# Side-chain edits in a nanobody against a bacterial NFACT domain

The site on this bacterial NFACT RNA-binding domain-containing protein poses a mixed chemical problem. It consists mostly of loops, where glycines offer little beyond backbone, and it sets positive charges beside aromatic and aliphatic groups. A binder must cover this surface while satisfying the polar atoms it buries. All structures and binding effects described here are computed rather than measured.

Target sequence: MMPEVFEYVLPGDWIVLAGKTDADNDRLSLKIAKSDDWWFHVRGMPGSHVILRAKKGVEPDRETLKRAAAIAAYHSKARNGGVVAVSCTQARYVSKPPGAKPGTVSIRKEIVLKVHPGIEER

Starting nanobody: QVQLVESGGGLVQAGGSLRLSCAASGYTSSIDWMGWYRQAPGKERELVAGIDTDDGSTYYADSVKGRFTISRDNAKNTVYLQMNSLKPEDTAVYYCAASPRGRPGDLYWGQGTQVTVSS

Folding the sequences together gives this model.
Amino acid sequence: MMPEVFEYVLPGDWIVLAGKTDADNDRLSLKIAKSDDWWFHVRGMPGSHVILRAKKGVEPDRETLKRAAAIAAYHSKARNGGVVAVSCTQARYVSKPPGAKPGTVSIRKEIVLKVHPGIEER
Amino acid sequence: QVQLVESGGGLVQAGGSLRLSCAASGYTSSIDWMGWYRQAPGKERELVAGIDTDDGSTYYADSVKGRFTISRDNAKNTVYLQMNSLKPEDTAVYYCAASPRGRPGDLYWGQGTQVTVSS
């Protein structure tokens, strides 16, 4: 079953997907995301799981990562606030702890990006 | 396990100030974010302010920026919300929240403390 997502296209034709519900978030993060995709979630609050689709042989630059993180902040309780911290890792480091509620995952090897909530597409 | 205990709520006239406290106990080294939410009757719980417990960076909702200040006493595992220039629309139950490391968006919650701002 395909999750319901918001889809965005960033400069350089990077594709970003944001889950709509807790179940969509689980499906997106654990079934749809591929190992090298980038995963984003705001720290300290509810929000969408956000995936930046990897491209073969191309690493996203920091600005591309920050734009994806800003989308995660936009799809969160921080939407109407200032700079917010967003956890970023690759999807291979995202897992579902036994018994965790829908939308709750565990992550490793995170970096933290500080961003304003917002959507800046091409 | 982390437990959060709030204090400092009450009744205050518009323009007044209150300071909320939230003491964390238990496995507090497993927490990387603490913050304050509020919920007025019939409304959704909203994030008011947050603080990263590693580097001290802060977040504020636009509705409180310039009036509220979040801070942390690292030695006591306590966060504070200084609320100045209070308005009737700030009336709500204020909840302390904390996030475990490696589980972004998962939260421990306090019991809540009532703040009532009379006009």
């Amino acid at each position: 079953m395909m999750p319901e997502v918001f889809e965005y296209v960033l400069p350089g034709d990077w594709i970003v997907l944001a889950g709509k519900t807790d179940a969509d978030n689980d499906r997106l993060s654990l079934k749809i995301a591929k190992s090298d995709d980038w995963w984003f979630h705001v720290r300290g609050m509810p929000g969408s799981h956000v995936i930046l689709r990897a491209k073969k042989g191309v690493e996203p630059d920091r600005e591309t990562l920050k734009r994806a993180a800003a989308i995660a902040a936009y799809h969160s309780k921080a939407r109407n606030g200032g700079v917010v911290a967003v956890s970023c890792t690759q999807a291979r480091y995202v897992s579902k702890p036994p018994g965790a509620k829908p939308g709750t995952v565990s992550i490793r090897k995170e970096i933290v990006l500080k961003v304003h909530p917002g959507i800046e597409e091409r | 396990q982390v437990q959060l205990v709030e204090s400092g709520g009450g009744l205050v006239q518009a323009g007044g100030s209150l300071r909320l406290s939230c003491a964390a106990s238990g496995y507090t080294s497993s927490i990387d974010w603490m913050g304050w939410y509020r919920q007025a009757p019939g409304k959704e719980r909203e994030l008011v302010a947050g603080i990263d417990t590693d580097d001290g960076s802060t977040y504020y909702a636009d509705s409180v920026k310039g009036r509220f200040t979040i801070s942390r006493d690292n030695a006591k595992n306590t966060v504070y919300l200084q609320m100045n220039s209070l308005k009737p629309e700030d009336t709500a139950v204020y909840y302390c929240a904390a996030s475990p490391r490696g589980r972004p968006g998962d939260l421990y919650w306090g019991q809540g403390t009532q703040v009532t701002v009379s006009s």

Numbering runs sequentially along each chain rather than by an antibody scheme. Every edit is made in the nanobody, on the reference, meaning the best design so far.

## 1. Y59G/S99G/D106E

The Y59G/S99G/D106E mutation severely compromises predicted affinity. In CDR2, Y59 rests against target A78 and G81, whereas glycine only grazes target V83. In CDR3, position 99 loses a marginal contact with target G44, and E106 still meets target T104. Removing the ring is a plausible cause, but the edits are not separated.

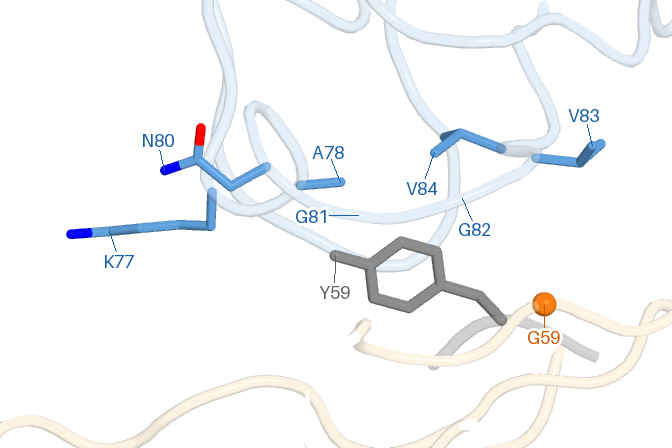
Y59G beside target A78, G81 and V83, with the old side chain gray, the new one orange and target residues blue. Each close-up shows one of several predicted models, with close polar atoms joined by dashes; the description keeps to bonds found in a majority of the models.

## 2. W33V

Against the reference, W33V wins on predicted affinity and is carried forward. The CDR1 tryptophan contacts target G44, while the smaller valine touches both G44 and R43. Binder framework residues R45 and L47 gain contacts with target K77, although binder D32 and Y37 lose hydrogen bonds. The benefit may reflect a resettling of the whole interface.

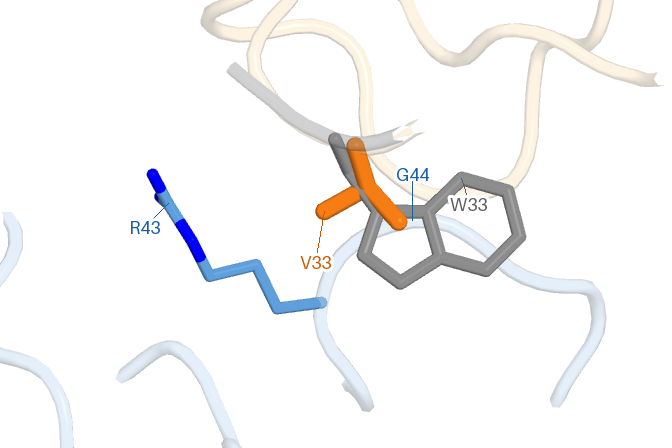
W33V with target R43 and G44.

## 3. P104T

For this binder, P104T is predicted to hinder binding. The CDR3 proline nestles against target W39, H41 and I107. Threonine keeps W39 and H41 and hydrogen-bonds to the backbone of target G103 and V105. Lost contacts between binder R45 and target K77, and between binder D106 and target T104, may outweigh these bonds.

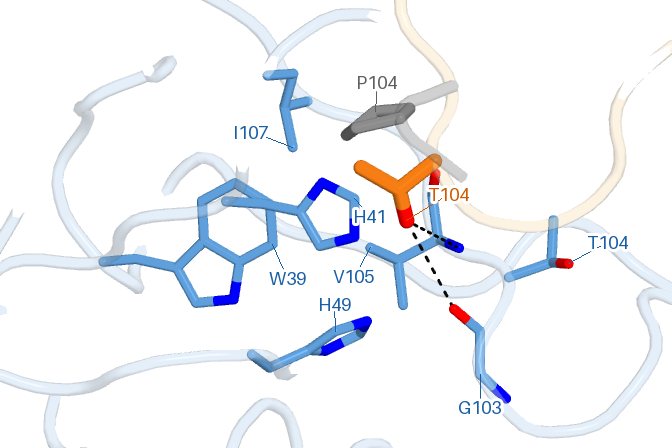
P104T among target W39, H41, G103, V105 and I107.

## 4. D52E

Introducing D52E gives no shift in predicted binding, and the reference stands. Both acids at this CDR2 position form a salt bridge with target R43, and the longer glutamate also lies against it. Binder D54 loses its own bridge to R43, while binder R101 no longer sits near that like charge, so the effects may cancel.

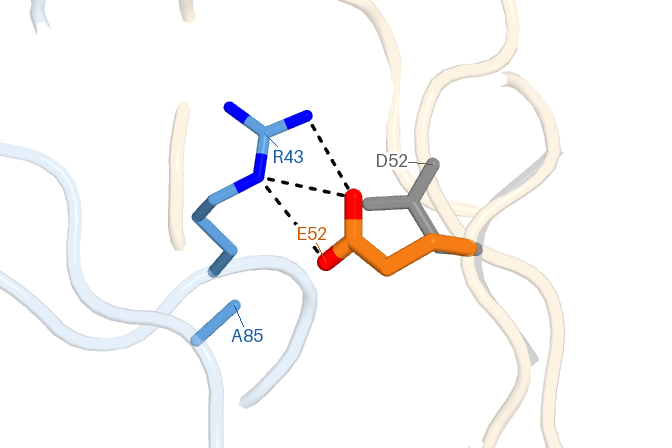
D52E with target R43 and A85.

## 5. D52W/S99Q/G102Q

D52W/S99Q/G102Q produces looser predicted binding than the reference. W52 gives up the salt bridge to target R43 for a backbone hydrogen bond and contact with target R43, M45, V84 and A85. Q99 hydrogen-bonds to target G44, and Q102 preserves the main-chain bond to target I107. The added surface may not repay the lost charge pair, though no edit is isolated.

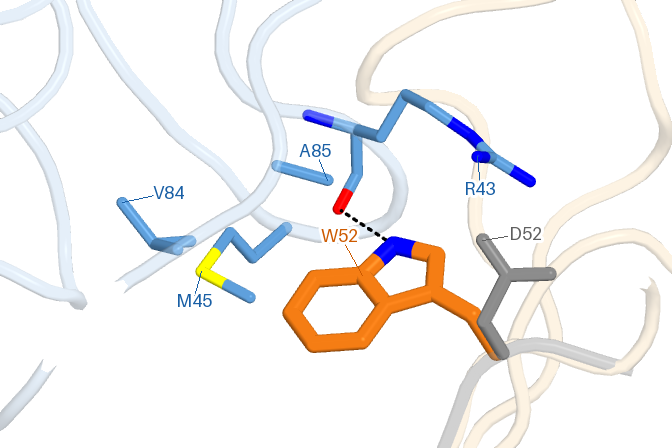
D52W against target R43, M45, V84 and A85.

## 6. L107Q

The L107Q mutation compromises predicted affinity. Like leucine, glutamine at this CDR3 position touches target P46, and it adds a hydrogen bond to the backbone of target G44. Binder D62 loses contact with target G81. In this background, the new bond may not cover the cost of desolvating an amide.

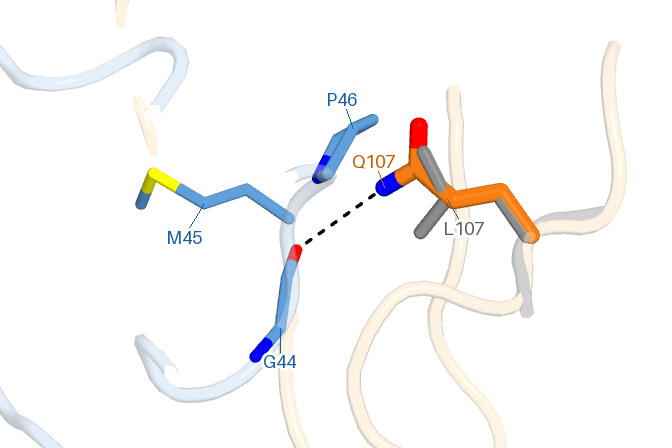
L107Q beside target G44 and P46.

## 7. S57T

Against the reference, S57T loses on predicted affinity. The CDR2 serine hydrogen-bonds to target K114, which threonine only brushes. Binder Y60 also loses its main-chain bond to target G82. The extra methyl group may misalign the hydroxyl and disturb the neighbouring backbone.

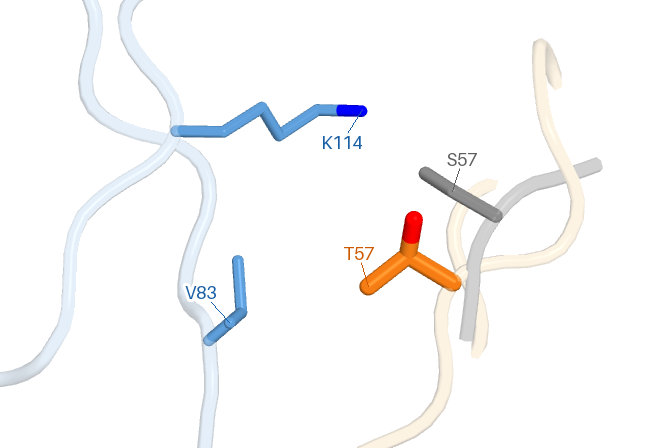
S57T near target V83 and K114.

## 8. Y59L

For this binder, Y59L is predicted to be binding-neutral and is not retained. Tyrosine here contacts target M45 and V84, while leucine covers target M45, A78 and G81. Binder Y60 and D62 lose main-chain bonds to target G82 and N80. Leucine's hydrophobic bulk apparently suffices in this pose.

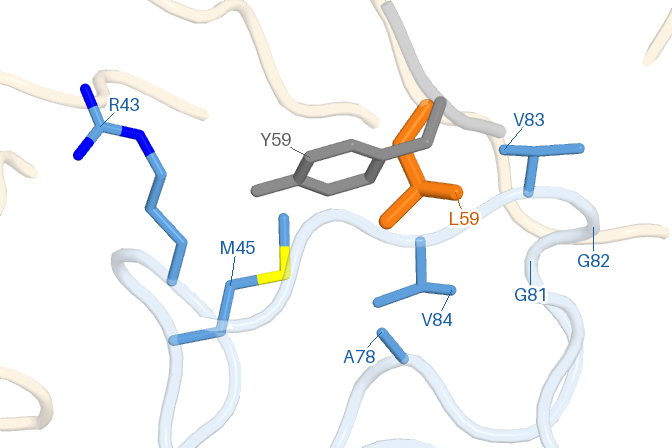
Y59L with target M45, A78, G81 and V84.

## 9. P104L

Introducing P104L brings a steep decline in predicted binding. Leucine keeps proline's contacts with target W39, H41 and I107 and adds a main-chain bond to target V105. However, binder R45, Y60 and D62 lose hydrogen bonds to the target loop spanning K77 to G82. The larger side chain may push the framework out of register.

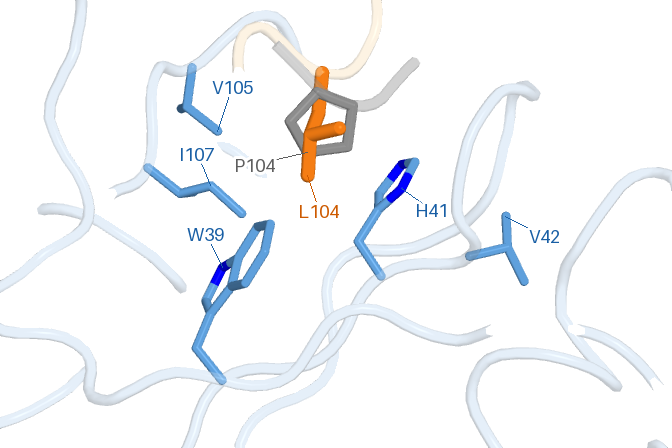
P104L among target W39, H41, V105 and I107.

## 10. D52E/P104T/L107Q

D52E/P104T/L107Q produces tighter predicted binding and becomes the reference. E52 adds close contact to the salt bridge with target R43. Binder T104 retains proline's contacts with target W39 and H41 and hydrogen-bonds to the target loop from G103 to V105. Q107 trades contact with target P46 for a bond to the backbone of target G44.

Binder S99 and G105 also gain hydrogen bonds, to target G44 and K101 respectively. None of these edits is favorable alone, which suggests that together they support an arrangement that satisfies the new polar groups.

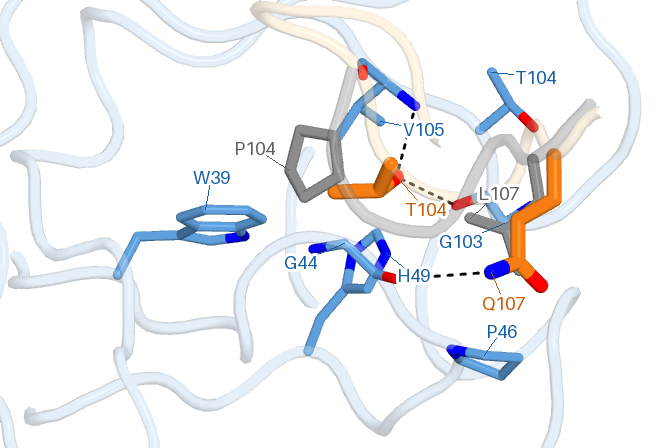
P104T and L107Q with target W39, G44, P46, G103 and V105.

## 11. Y59S

The Y59S mutation sharply compromises predicted affinity. Y59 now lies across target A78, G81, G82 and V84 and hydrogen-bonds to the A78 backbone. Serine only skims target V83 and V84, its hydroxyl presumably too close to the main chain to substitute for tyrosine's.

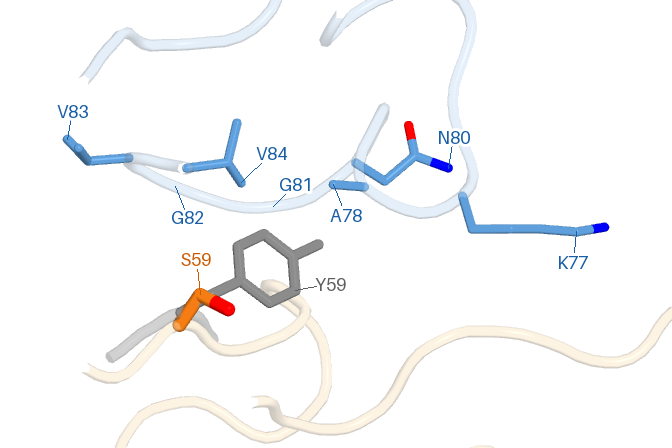
Y59S beside target A78, G81, G82, V83 and V84.

## 12. D32E/V33E/G105Y

Against the reference, D32E/V33E/G105Y loses heavily on predicted affinity. No reliable pose emerges, so the new contacts are unknown. In the reference, D32 pairs with target R43, V33 touches target R43 and G44, and the G105 backbone bonds to target K101. A buried acid or a ring replacing glycine could be responsible.

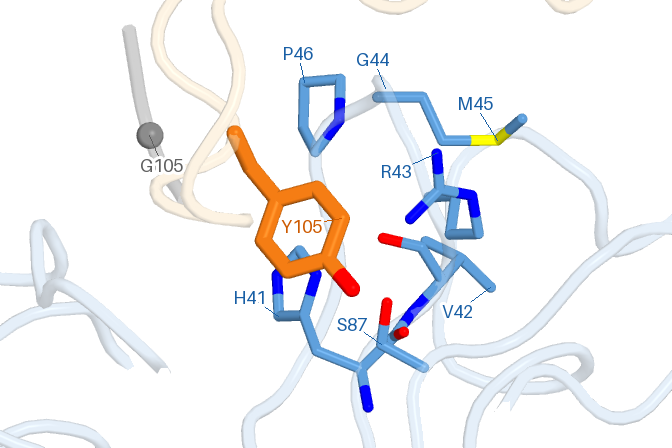
G105Y laid onto the earlier design's pose, near target H41 to P46.

## 13. E52D

For this binder, E52D is predicted to hinder binding greatly. Aspartate keeps the salt bridge to target R43 but loses the close packing, and binder R101 again approaches that like charge. Binder R45, Y60 and G105 lose hydrogen bonds to the target. The two acids tie in variant 4, so glutamate's reach seems to matter once binder T104 and Q107 are present.

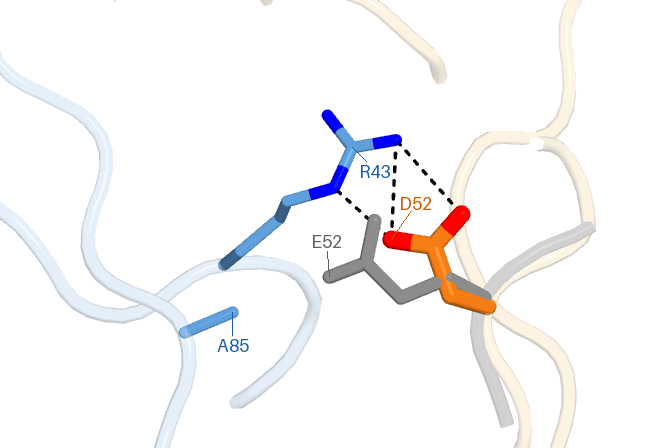
E52D with target R43 and A85.

## 14. E52M/S99Y/G102K

Introducing E52M/S99Y/G102K gives a decline in predicted binding. M52 touches target R43 but cannot pair with its charge. Y99 spreads over target G44, M45 and P46, while the bonds from binder positions 99 and 107 to G44 disappear. K102 keeps the main-chain bond to target I107 and adds a salt bridge to target E110. The polar losses may dominate, but individual contributions are unresolved.

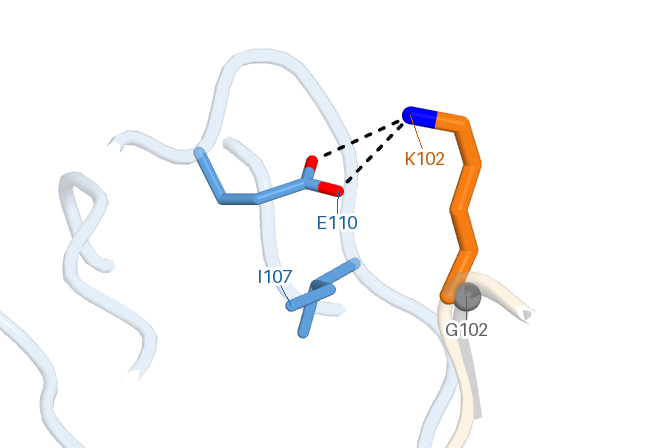
G102K with target I107 and E110.

## 15. E52D/G102L/G105I

E52D/G102L/G105I produces far looser predicted binding, and the variant cannot be placed with confidence. In the reference, E52 engages target R43, while G102 and G105 bond through their backbones to target I107 and K101. Replacing both glycines may distort CDR3, but E52D alone is already very costly.

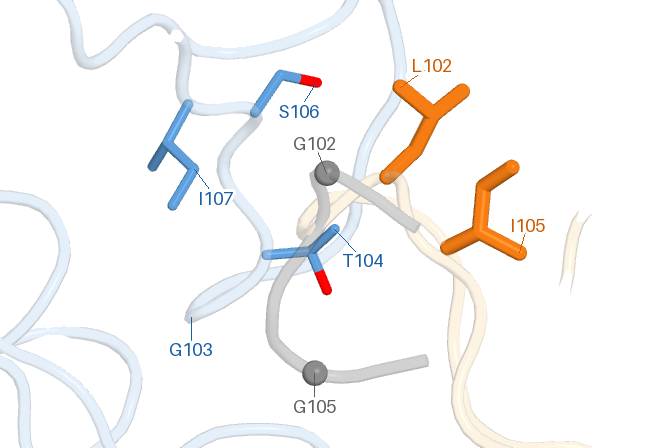
G102L and G105I laid onto the earlier design's pose, near target G103, T104, S106 and I107.

## 16. V33W

The V33W mutation boosts predicted affinity and is carried forward. Tryptophan keeps valine's contact with target G44 but not with R43. Binder Y59 gains a hydrogen bond to the backbone of target G81, while binder R45 and G105 lose theirs to target K77 and K101. The preference is the reverse of that in variant 2, and the contacts do not clearly explain why.

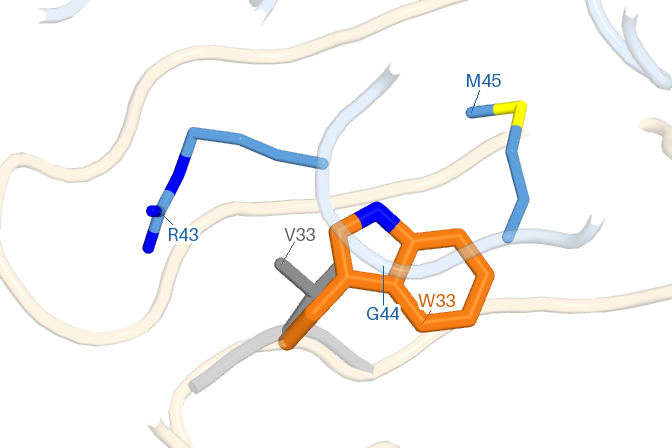
V33W with target R43, G44 and M45.

## 17. Y59I

Against the reference, Y59I loses by a wide margin on predicted affinity. Isoleucine still touches target A78, G81 and V84 but cannot make tyrosine's hydrogen bonds to A78 and G81. Binder Y60 also loses its bond to target G82. Leucine's earlier tie comes in a pose without these tyrosine bonds, so either their loss or isoleucine's branching may explain the difference.

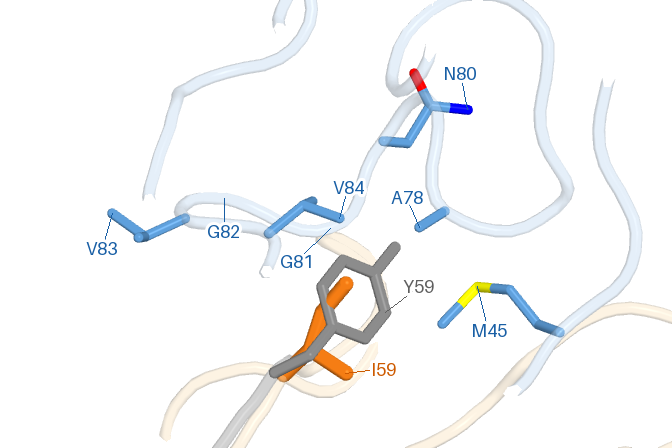
Y59I beside target A78, G81, G82 and V84.

## 18. T104R

For this binder, T104R is predicted to hinder binding severely, leaving no dependable pose. Threonine fits against target W39, H41 and V105 and bonds to the backbone of target G103 and V105. Arginine is probably too long and too highly charged for that space.

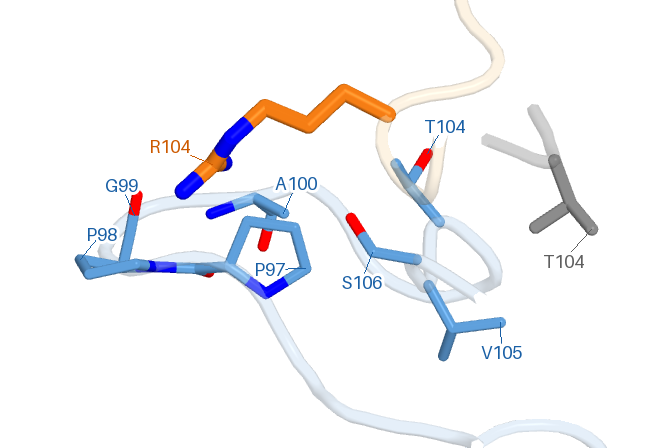
T104R laid onto the earlier design's pose, near target P97, A100, T104 and V105.

## The resulting design and what the target favors

The best design is variant 16, which differs from the start by D52E/P104T/L107Q. Its predicted binding is far better, and its interface is modelled with confidence.

Final nanobody: QVQLVESGGGLVQAGGSLRLSCAASGYTSSIDWMGWYRQAPGKERELVAGIETDDGSTYYADSVKGRFTISRDNAKNTVYLQMNSLKPEDTAVYYCAASPRGRTGDQYWGQGTQVTVSS

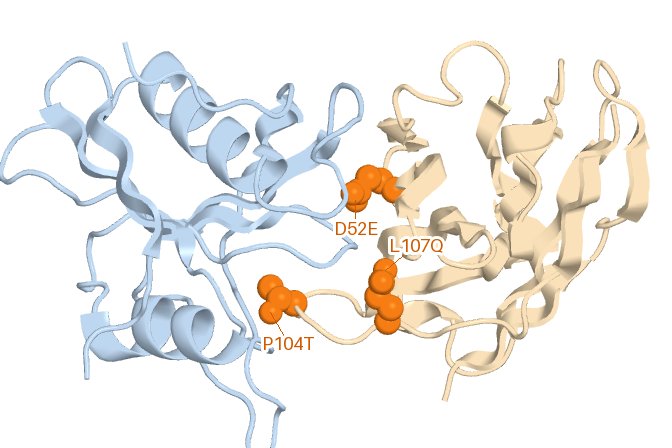
The final complex, with the target pale blue, the binder pale orange and side chains that differ from the start as orange spheres.

The predictions favor a binder that pairs the target's positive charges and hydrogen-bonds to its exposed loop backbone. In CDR2, they favor glutamate at 52 against target R43, serine at 57 beside the salt bridge from binder D55 to target K114, and tyrosine at 59 along target A78 to V84. In CDR3, they favor a compact residue at 104 against target W39 and H41, with threonine preferred when E52 and Q107 accompany it. Binder S99 and Q107 supply polar groups to the backbone of target G44, which binder W33 also contacts, although the choice at 33 depends on the background.

The predictions disfavor small residues or isoleucine at 59, threonine at 57, leucine or arginine at 104, and shortening E52 in the remodelled interface. Variants that remove the acid at 52 or replace binder G102 or G105 also fare worse, though only as combined edits. An added hydrogen bond is not enough by itself, and appears to help when the rest of the interface can accommodate it.